Student: The target is the hydrogenase maturation factor HypA from a Saprospiraceae bacterium.

Target sequence: MHELSIVLNILEIAEHQLKEHAGNKVDAIELEIGTMAGIEMDAFHFAWDAALPGSVLERCKLTIHSVDAKALCSECGYMYRMLEHYMACPACGSFRNSMIQGKELKVNSLEII

Starting nanobody, numbered sequentially along the chain: QVQLQESGGGLVQAGGSLRVSCAASGRTSSLEITAWFRQAPGKEREFLAAMSSSDWIYYGDSVRGRFTISRDYAKNSVDLQLDGLRPEDTAVYYCAAGVDYAGFGRAGSYDYWGQGTQVTVSS

Co-folded model of the target and the binder:
């Protein structure tokens, strides 16, 4: 499962940071997840619950910051919030765009004890 | 059947703070997520924050660092602390609750809604 692999990668990051800072456990973790990052939140939540018991992240406070997808229209330069993958520019009707944010998947911070 | 009741809205000067609270009653055992949205006149309903039944926290893009969601265990409520308020934060603030996490930032994914509480920020 894609989401389980993501959760396991987050766990590896946390374990590495504990070693580097001689910590015992993670008290809190903050993630940044784009609305177009290809992550199904029900599946992510299920994977989180399944993977973390007994780990360094067990019982840590989890905070997720959502990043709205935004596109820049290649034809007219209008910047707009992208609600779905195939959306016309509201200003000119073009489907040609480049996404400038909304695919984030990163650990913003860890609080180590 | 779930009923949601918001409280704590009102008039405040710019730079001030308010705490809005959401109490749920009825058959609440199926609720997995409680969220705060707001809607300013002429605008779409905007996701602010959500809290899961496991106390995991989700923040929308627009509220980065200014608003804080929490559970008040004494009142059994989900609260949103509104700090550093500006006139553009003037809106009706809505509590919503859902039975799953799908589309947690999407208003259409929520099964239950409160009537809203007005927050007005004067300059």
């Amino acid at each position: 499962m894609h989401e389980l692999s993501i959760v396991l990668n987050i766990l590896e990051i946390a374990e590495h940071q504990l070693k580097e800072h001689a910590g015992n456990k993670v008290d809190a973790i903050e993630l940044e997840i784009g609305t177009m990052a290809g992550i199904e939140m029900d599946a992510f939540h299920f994977a989180w619950d399944a993977a973390l018991p007994g780990s360094v992240l067990e019982r840590c406070k989890l905070t997720i910051h959502s990043v709205d997808a935004k596109a820049l229209c290649s034809e007219c330069g209008y910047m707009y919030r992208m609600l779905e993958h195939y959306m016309a520019c509201p200003a000119c009707g073009s489907f040609r765009n480049s996404m400038i944010q909304g695919k984030e998947l990163k650990v913003n911070s860890l609080e180590i004890i | 059947q779930v009923q949601l009741q918001e409280s704590g809205g009102g008039l405040v000067q710019a730079g001030g703070s308010l705490r809005v609270s959401c109490a749920a009653s009825g058959r609440t055992s199926s609720l997995e997520i409680t969220a705060w949205f707001r809607q300013a006149p002429g605008k779409e309903r905007e996701f602010l924050a959500a809290m899961s039944s496991s106390d995991w926290i989700y923040y929308g893009d627009s509220v980065r660092g200014r608003f804080t969601i929490s559970r008040d265990y004494a009142k059994n409520s989900v609260d949103l602390q509104l700090d550093g308020l500006r006139p553009e934060d003037t809106a009706v603030y809505y509590c919503a609750a859902g039975v799953d996490y799908a589309g947690f930032g999407r208003a259409g994914s929520y099964d239950y809604w409160g009537q809203g509480t007005q927050v007005t920020v004067s300059s």

Tutor: All the structures and binding outcomes here are computed, not measured.

Student: Does Ala102Leu make the nanobody a better or a worse binder?

Tutor: A far worse one, by prediction. The binder's Ala102, in CDR3, makes a backbone hydrogen bond to the target's Asp42. Leucine leaves no reliable binding pose, perhaps because the loop has no room for its bulk. We keep alanine.

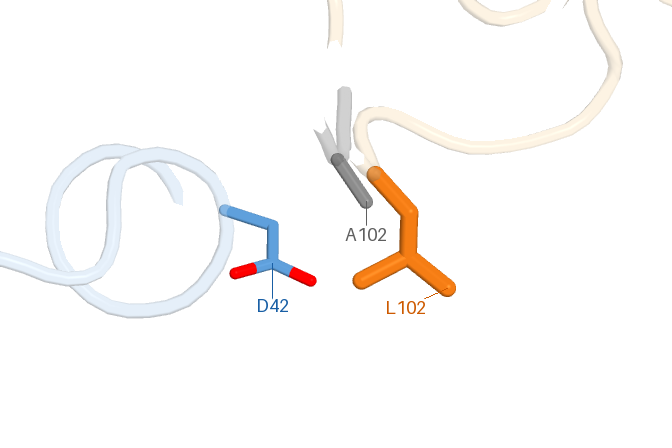
Ala102Leu near the target's Asp42, with the old side chain in gray, the new one in orange and target residues in blue. Throughout, dashed lines are the polar contacts of just the one model drawn; the text follows the consensus of the predictions, so the two can differ.

Student: Is Tyr58Gly a substitution I'd regret ordering?

Tutor: Probably; predicted binding gets much worse. Tyr58, in CDR2, rests against the target's His45 and Ile64 and hydrogen-bonds to His45. With glycine, no convincing complex forms. Removing the ring probably leaves a hollow and loosens the backbone.

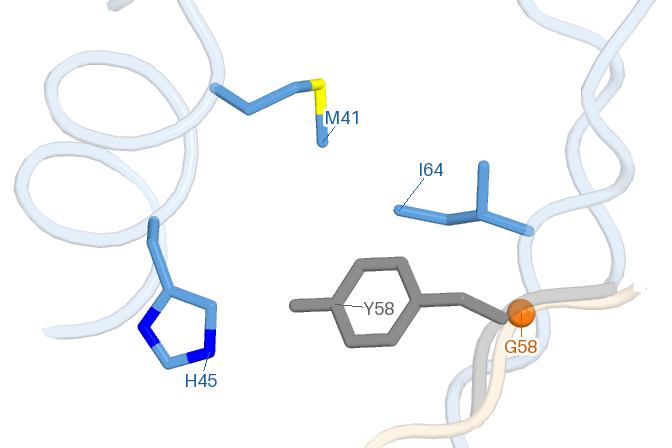
Tyr58Gly laid onto the earlier pose, with the target's Met41, His45 and Ile64.

Student: Is Ile57Tyr likely to strengthen binding?

Tutor: No, it is predicted to weaken it greatly. Ile57 touches the target's Thr63, and its backbone hydrogen-bonds to the backbone of Leu62 and Ile64, like a strand joining a sheet. The tyrosine variant has no dependable pose. Isoleucine's branched side chain favors strands, and a large ring may fit poorly here.

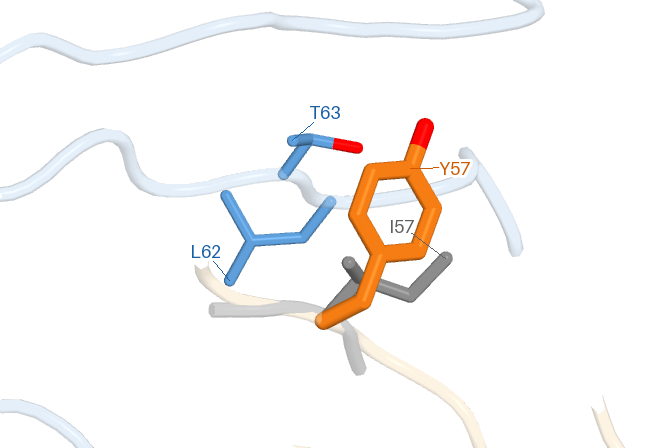
Ile57Tyr laid onto the earlier pose, with the target's Leu62 and Thr63.

Student: Which binds more strongly, Phe104Tyr or the best design so far?

Tutor: The variant is predicted to be stronger, so we carry it forward. Either ring at this CDR3 position lies against the target's Met41. Elsewhere, the binder's Trp56 trades contact with the target's Asp49 for Phe44, and its Asp61 gains a hydrogen bond to the backbone of the target's Asp68. The hydroxyl has no evident partner, so the benefit may come from a small shift in seating.

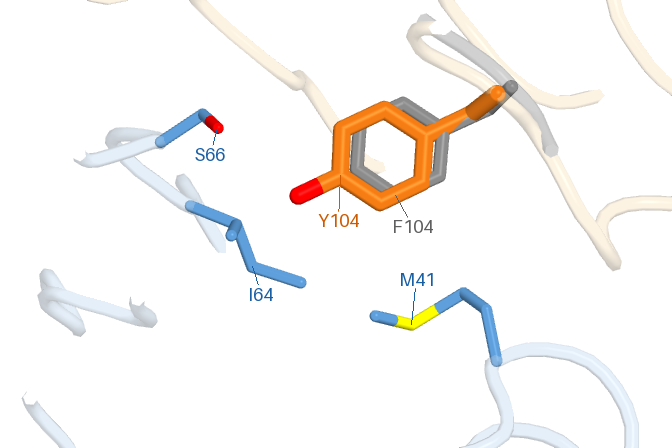
Phe104Tyr with the target's Met41, Ile64 and Ser66.

Student: How does Ile57Glu change affinity?

Tutor: It lowers the predicted affinity. Glutamate keeps the backbone bonds and the Thr63 contact, and even adds a salt bridge to the target's Lys61. The contacts alone don't explain the loss, though an exposed salt bridge may be poor compensation for a strand-favoring, nonpolar residue. Ile57 stays.

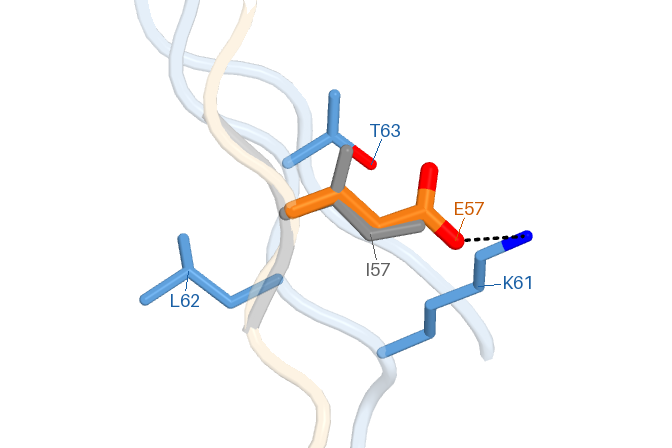
Ile57Glu with the target's Lys61, Leu62 and Thr63.

Student: Does Trp56Val bind less well than the best design so far?

Tutor: No, about as well in the prediction. Trp56, in CDR2, spreads over the target's Phe44, His45, Trp48 and Leu62, while valine reaches only His45 and Leu62. The extra aromatic contacts apparently add little. With no gain from valine, we keep tryptophan.

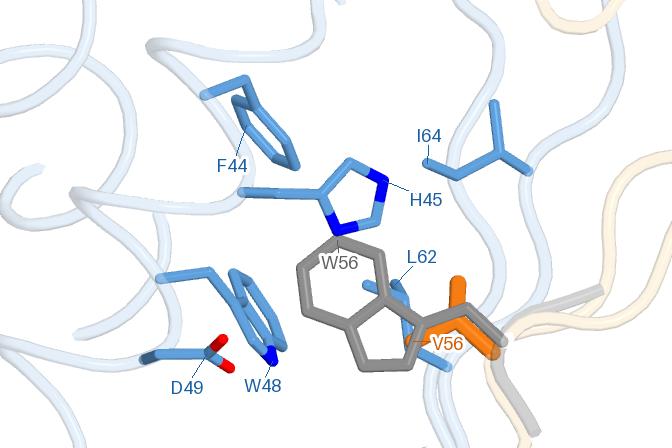
Trp56Val with the target's Phe44, His45, Trp48, Asp49, Leu62 and Ile64.

Student: Would Tyr104Met give a better or a worse binder?

Tutor: A worse one, as modelled, so tyrosine stays. Methionine still meets the target's Met41, but the binder's Trp56 loses touch with Phe44, as was also the case with Phe104. A flexible chain may seat the nanobody less firmly than tyrosine's rigid, hydroxyl-tipped ring.

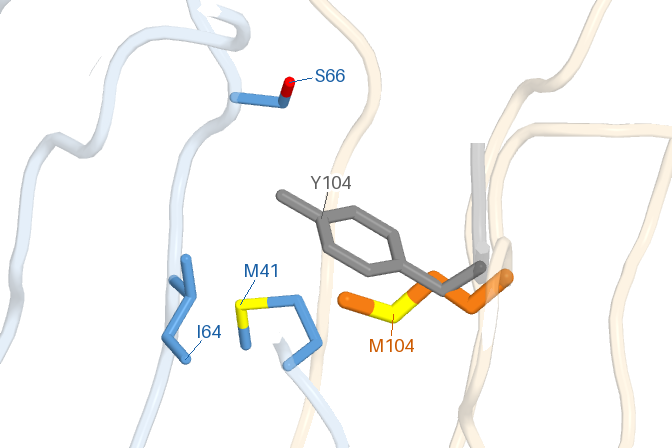
Tyr104Met with the target's Met41, Ile64 and Ser66.

Student: Would I regret ordering Tyr58Arg?

Tutor: Probably; expected binding falls sharply. In the best design so far, Tyr58 sits against the target's Met41 and Ile64 and hydrogen-bonds to His45. Arginine yields no trustworthy pose, plausibly because it brings a charge between two greasy side chains. We keep tyrosine.

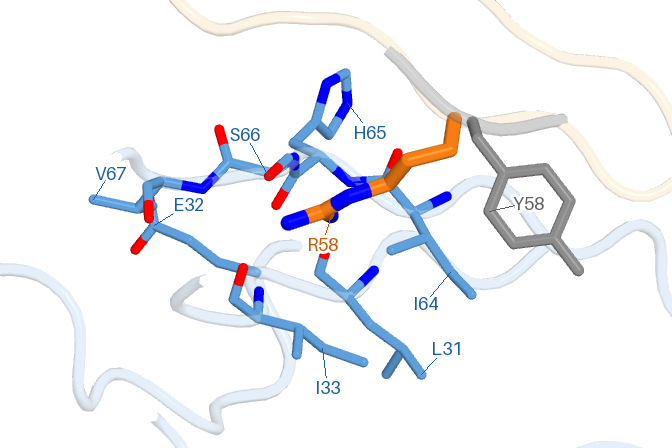
Tyr58Arg laid onto the earlier pose, with the target's Leu31, Glu32, Ile33, Ile64, His65, Ser66 and Val67.

Student: Is Ser52Leu likely to tighten binding?

Tutor: No, the prediction is far weaker binding. Ser52, in CDR2, has no consistent contact with the target, yet leucine leaves the complex without a reliable arrangement. Lost contacts can't explain that. A small residue may be needed to preserve the loop's shape, and serine stays.

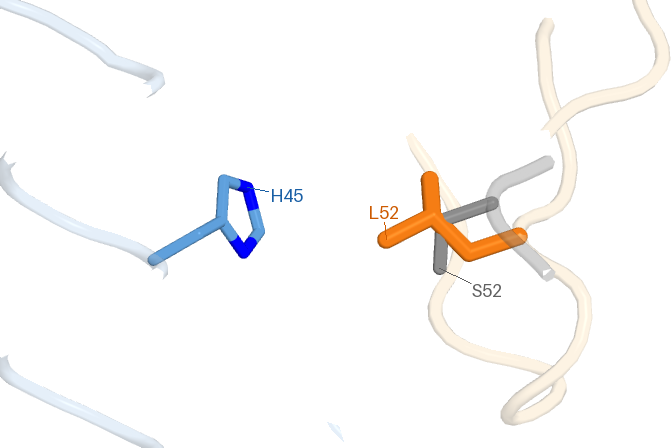
Ser52Leu near the target's His45.

Student: How does Glu32Lys/Tyr101Leu rank against the best design so far?

Tutor: The variant appears stronger in the prediction, and we keep both substitutions. The binder's Glu32, in CDR1, has no steady partner, whereas lysine forms a salt bridge with the target's Asp42. In CDR3, Leu101 retains tyrosine's backbone bond to Asp42 and its contact with His45, and also nestles against Met41 and Asp42. The binder's Trp56 gains contact with Ile64, while Tyr58 loses its hydrogen bond to His45. Better charge pairing and nonpolar packing are both plausible causes, but this round can't separate them.

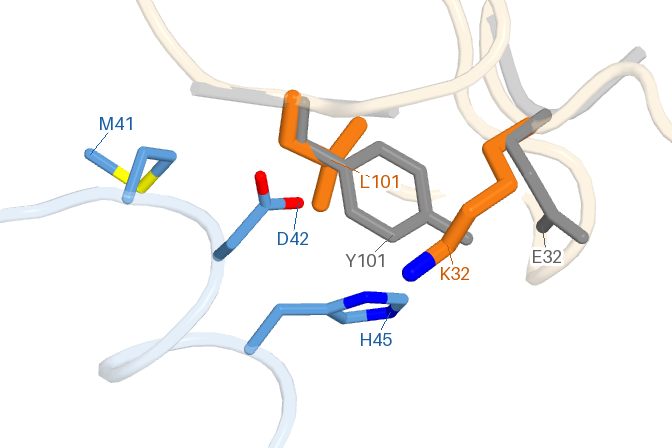
Glu32Lys/Tyr101Leu with the target's Met41, Asp42 and His45.

Student: What does Ser54Thr do to affinity?

Tutor: It leaves predicted affinity about unchanged. Ser54, in CDR2, only grazes the target's His45, and threonine makes a hydrogen bond to it. Such a bond at the rim may merely replace one to water. We stay with serine.

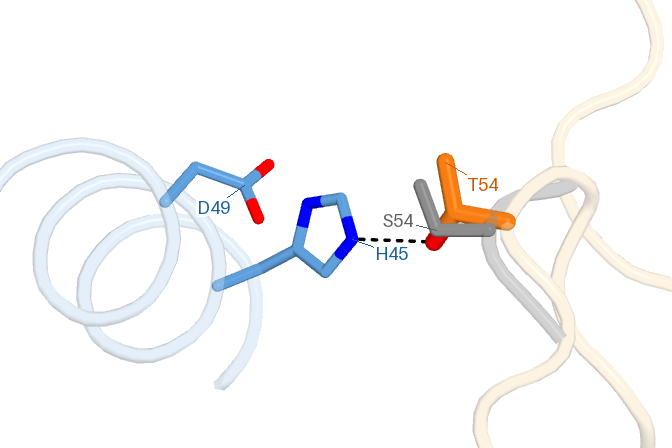
Ser54Thr with the target's His45 and Asp49.

Student: Does Tyr59Ile bind less well than the best design so far?

Tutor: Yes, less well by prediction. Tyr59 continues the CDR2 strand pairing, bonding backbone to backbone with the target's Ile64 and Ser66 while its ring covers Thr63 and His65. Isoleucine keeps the bonds and the His65 contact but misses Thr63. The ring's broader reach seems to matter, so we retain it.

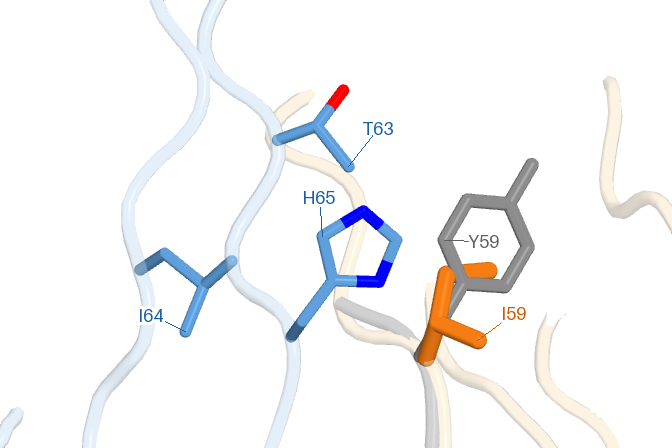
Tyr59Ile with the target's Thr63, Ile64 and His65.

Student: Does Asp100Ser make a better or a worse binder?

Tutor: A better one, as computed, and it joins the best design so far. The binder's Asp100, in CDR3, puts a negative charge close to the target's negative Asp42. Serine removes that charge and hydrogen-bonds to Asp42 instead. Turning repulsion into attraction apparently outweighs the loss of Ala102's backbone bond to the same residue.

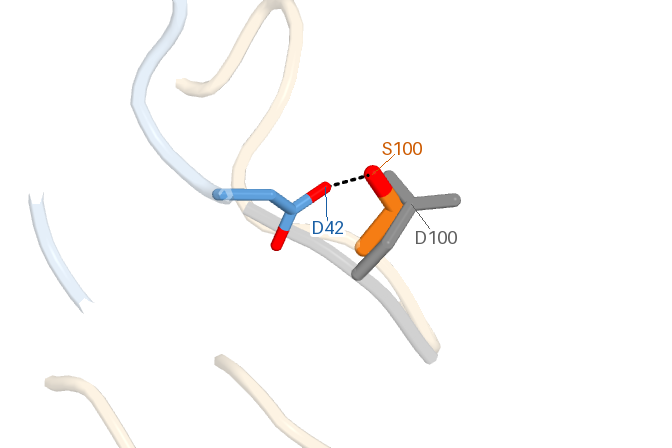
Asp100Ser with the target's Asp42.

Student: Is Asp55His/Ile57Trp an order I'd regret?

Tutor: Probably; modelled binding is far worse, and neither substitution is kept. Asp55, in CDR2, only brushes the target's Leu62, while Ile57 pairs with the target's strand and touches Thr63. The variant has no credible pose. The earlier tyrosine result makes a bulky ring at 57 the natural suspect, but His55 may contribute too.

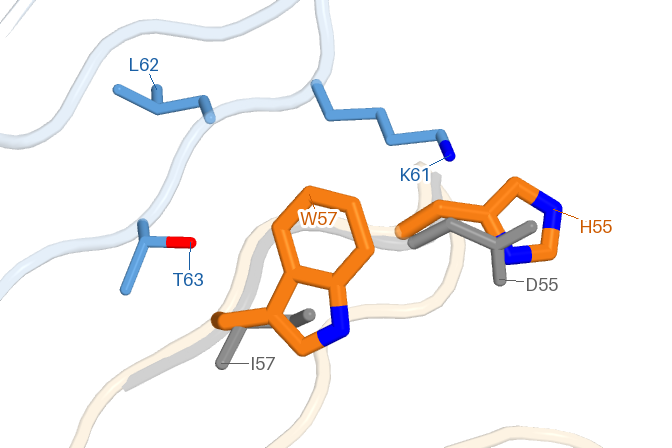
Asp55His/Ile57Trp laid onto the earlier pose, with the target's Lys61, Leu62 and Thr63.

Student: Is Tyr58Lys likely to strengthen binding?

Tutor: No, it is expected to weaken it severely, so tyrosine stays. Tyr58 now just packs against the target's Met41 and Ile64, and lysine gives no reliable complex. As with arginine, a flexible, charged chain seems a poor match for this nonpolar patch.

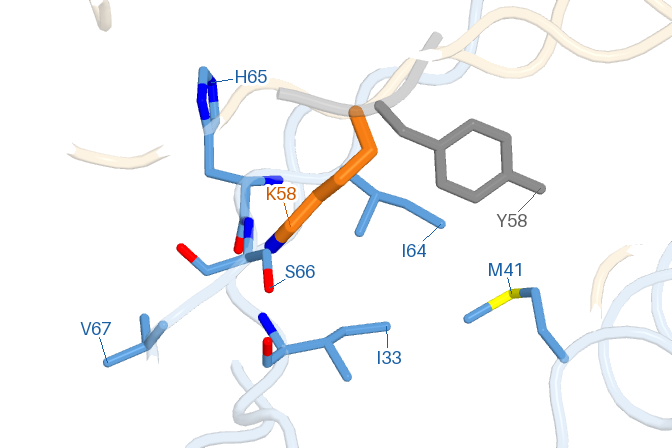
Tyr58Lys laid onto the earlier pose, with the target's Ile33, Met41, Ile64, His65, Ser66 and Val67.

Student: Which binds more strongly, Tyr58Phe or the best design so far?

Tutor: The variant comes out stronger in the prediction, and we adopt it. Phenylalanine keeps the contacts with the target's Met41 and Ile64. Tyrosine's hydroxyl no longer bonds to His45 after round ten, so removing it may spare the cost of burying an unpaired polar group. Elsewhere, the binder's Asp61 gains contact with the target's Val67, and Leu101 stops packing against Asp42.

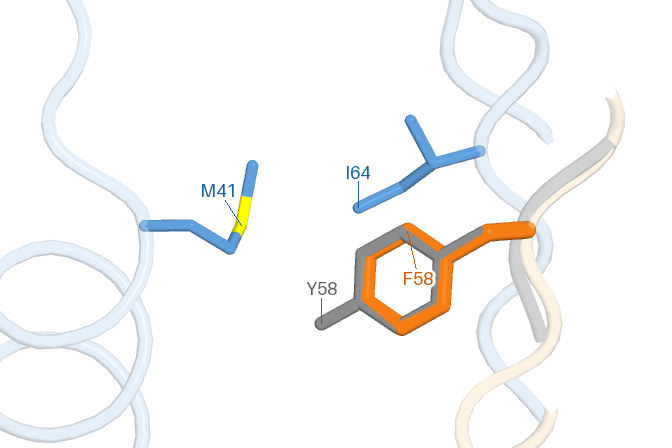
Tyr58Phe with the target's Met41 and Ile64.

Student: How does Asp55Ser affect affinity?

Tutor: Predicted affinity stays about the same. Aspartate and serine both only skim the target's Leu62, so the charge at this peripheral position seems to matter little. We keep Asp55.

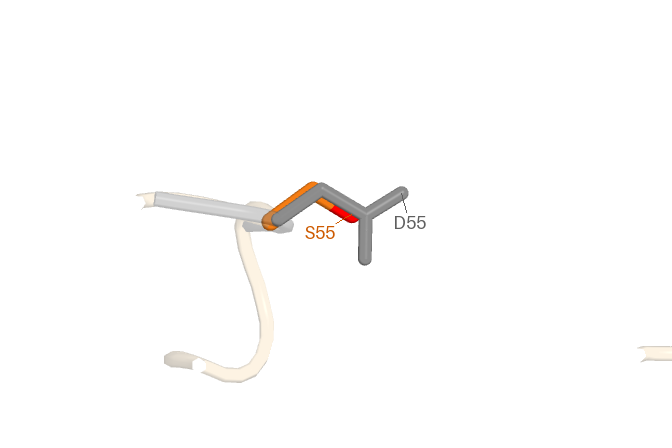
Asp55Ser, with no target residue close enough to be drawn.

Student: Which design is best overall?

Tutor: The one from round sixteen, carrying Glu32Lys/Tyr58Phe/Asp100Ser/Tyr101Leu/Phe104Tyr. It is predicted to bind far better than the starting nanobody, with a confidently modelled interface.

Final sequence: QVQLQESGGGLVQAGGSLRVSCAASGRTSSLKITAWFRQAPGKEREFLAAMSSSDWIFYGDSVRGRFTISRDYAKNSVDLQLDGLRPEDTAVYYCAAGVSLAGYGRAGSYDYWGQGTQVTVSS

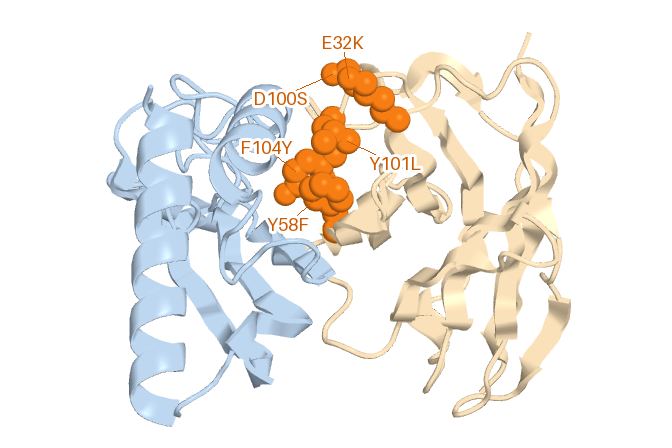
The whole final complex, with the target in pale blue, the binder in pale orange and the side chains that differ from the start as orange spheres.

Student: So what does this target want from a binder?

Tutor: The predictions favor a CDR2 strand whose residues 57 and 59 pair with the target's backbone from Leu62 to Ser66. The side chains matter too: isoleucine at 57, tyrosine at 59 to cover Thr63 and His65, and an aromatic ring at 58, preferably phenylalanine in the final setting, against Met41 and Ile64. Trp56 lies along the neighboring helix, though valine does about as well.

In CDR3, they favor tyrosine at 104 against the target's Met41 and a neutral hydrogen-bond donor, serine, at 100 beside Asp42. Leu101, against Met41 and His45, and Lys32 in CDR1 are supported only as a pair.

They disfavor an acid at 100, glycine or a positive charge at 58, a bulky ring or glutamate at 57, isoleucine at 59, methionine at 104, and leucine in place of the small residues at 52 and 102. Modest changes at the rim, at 54 and 55, make little predicted difference.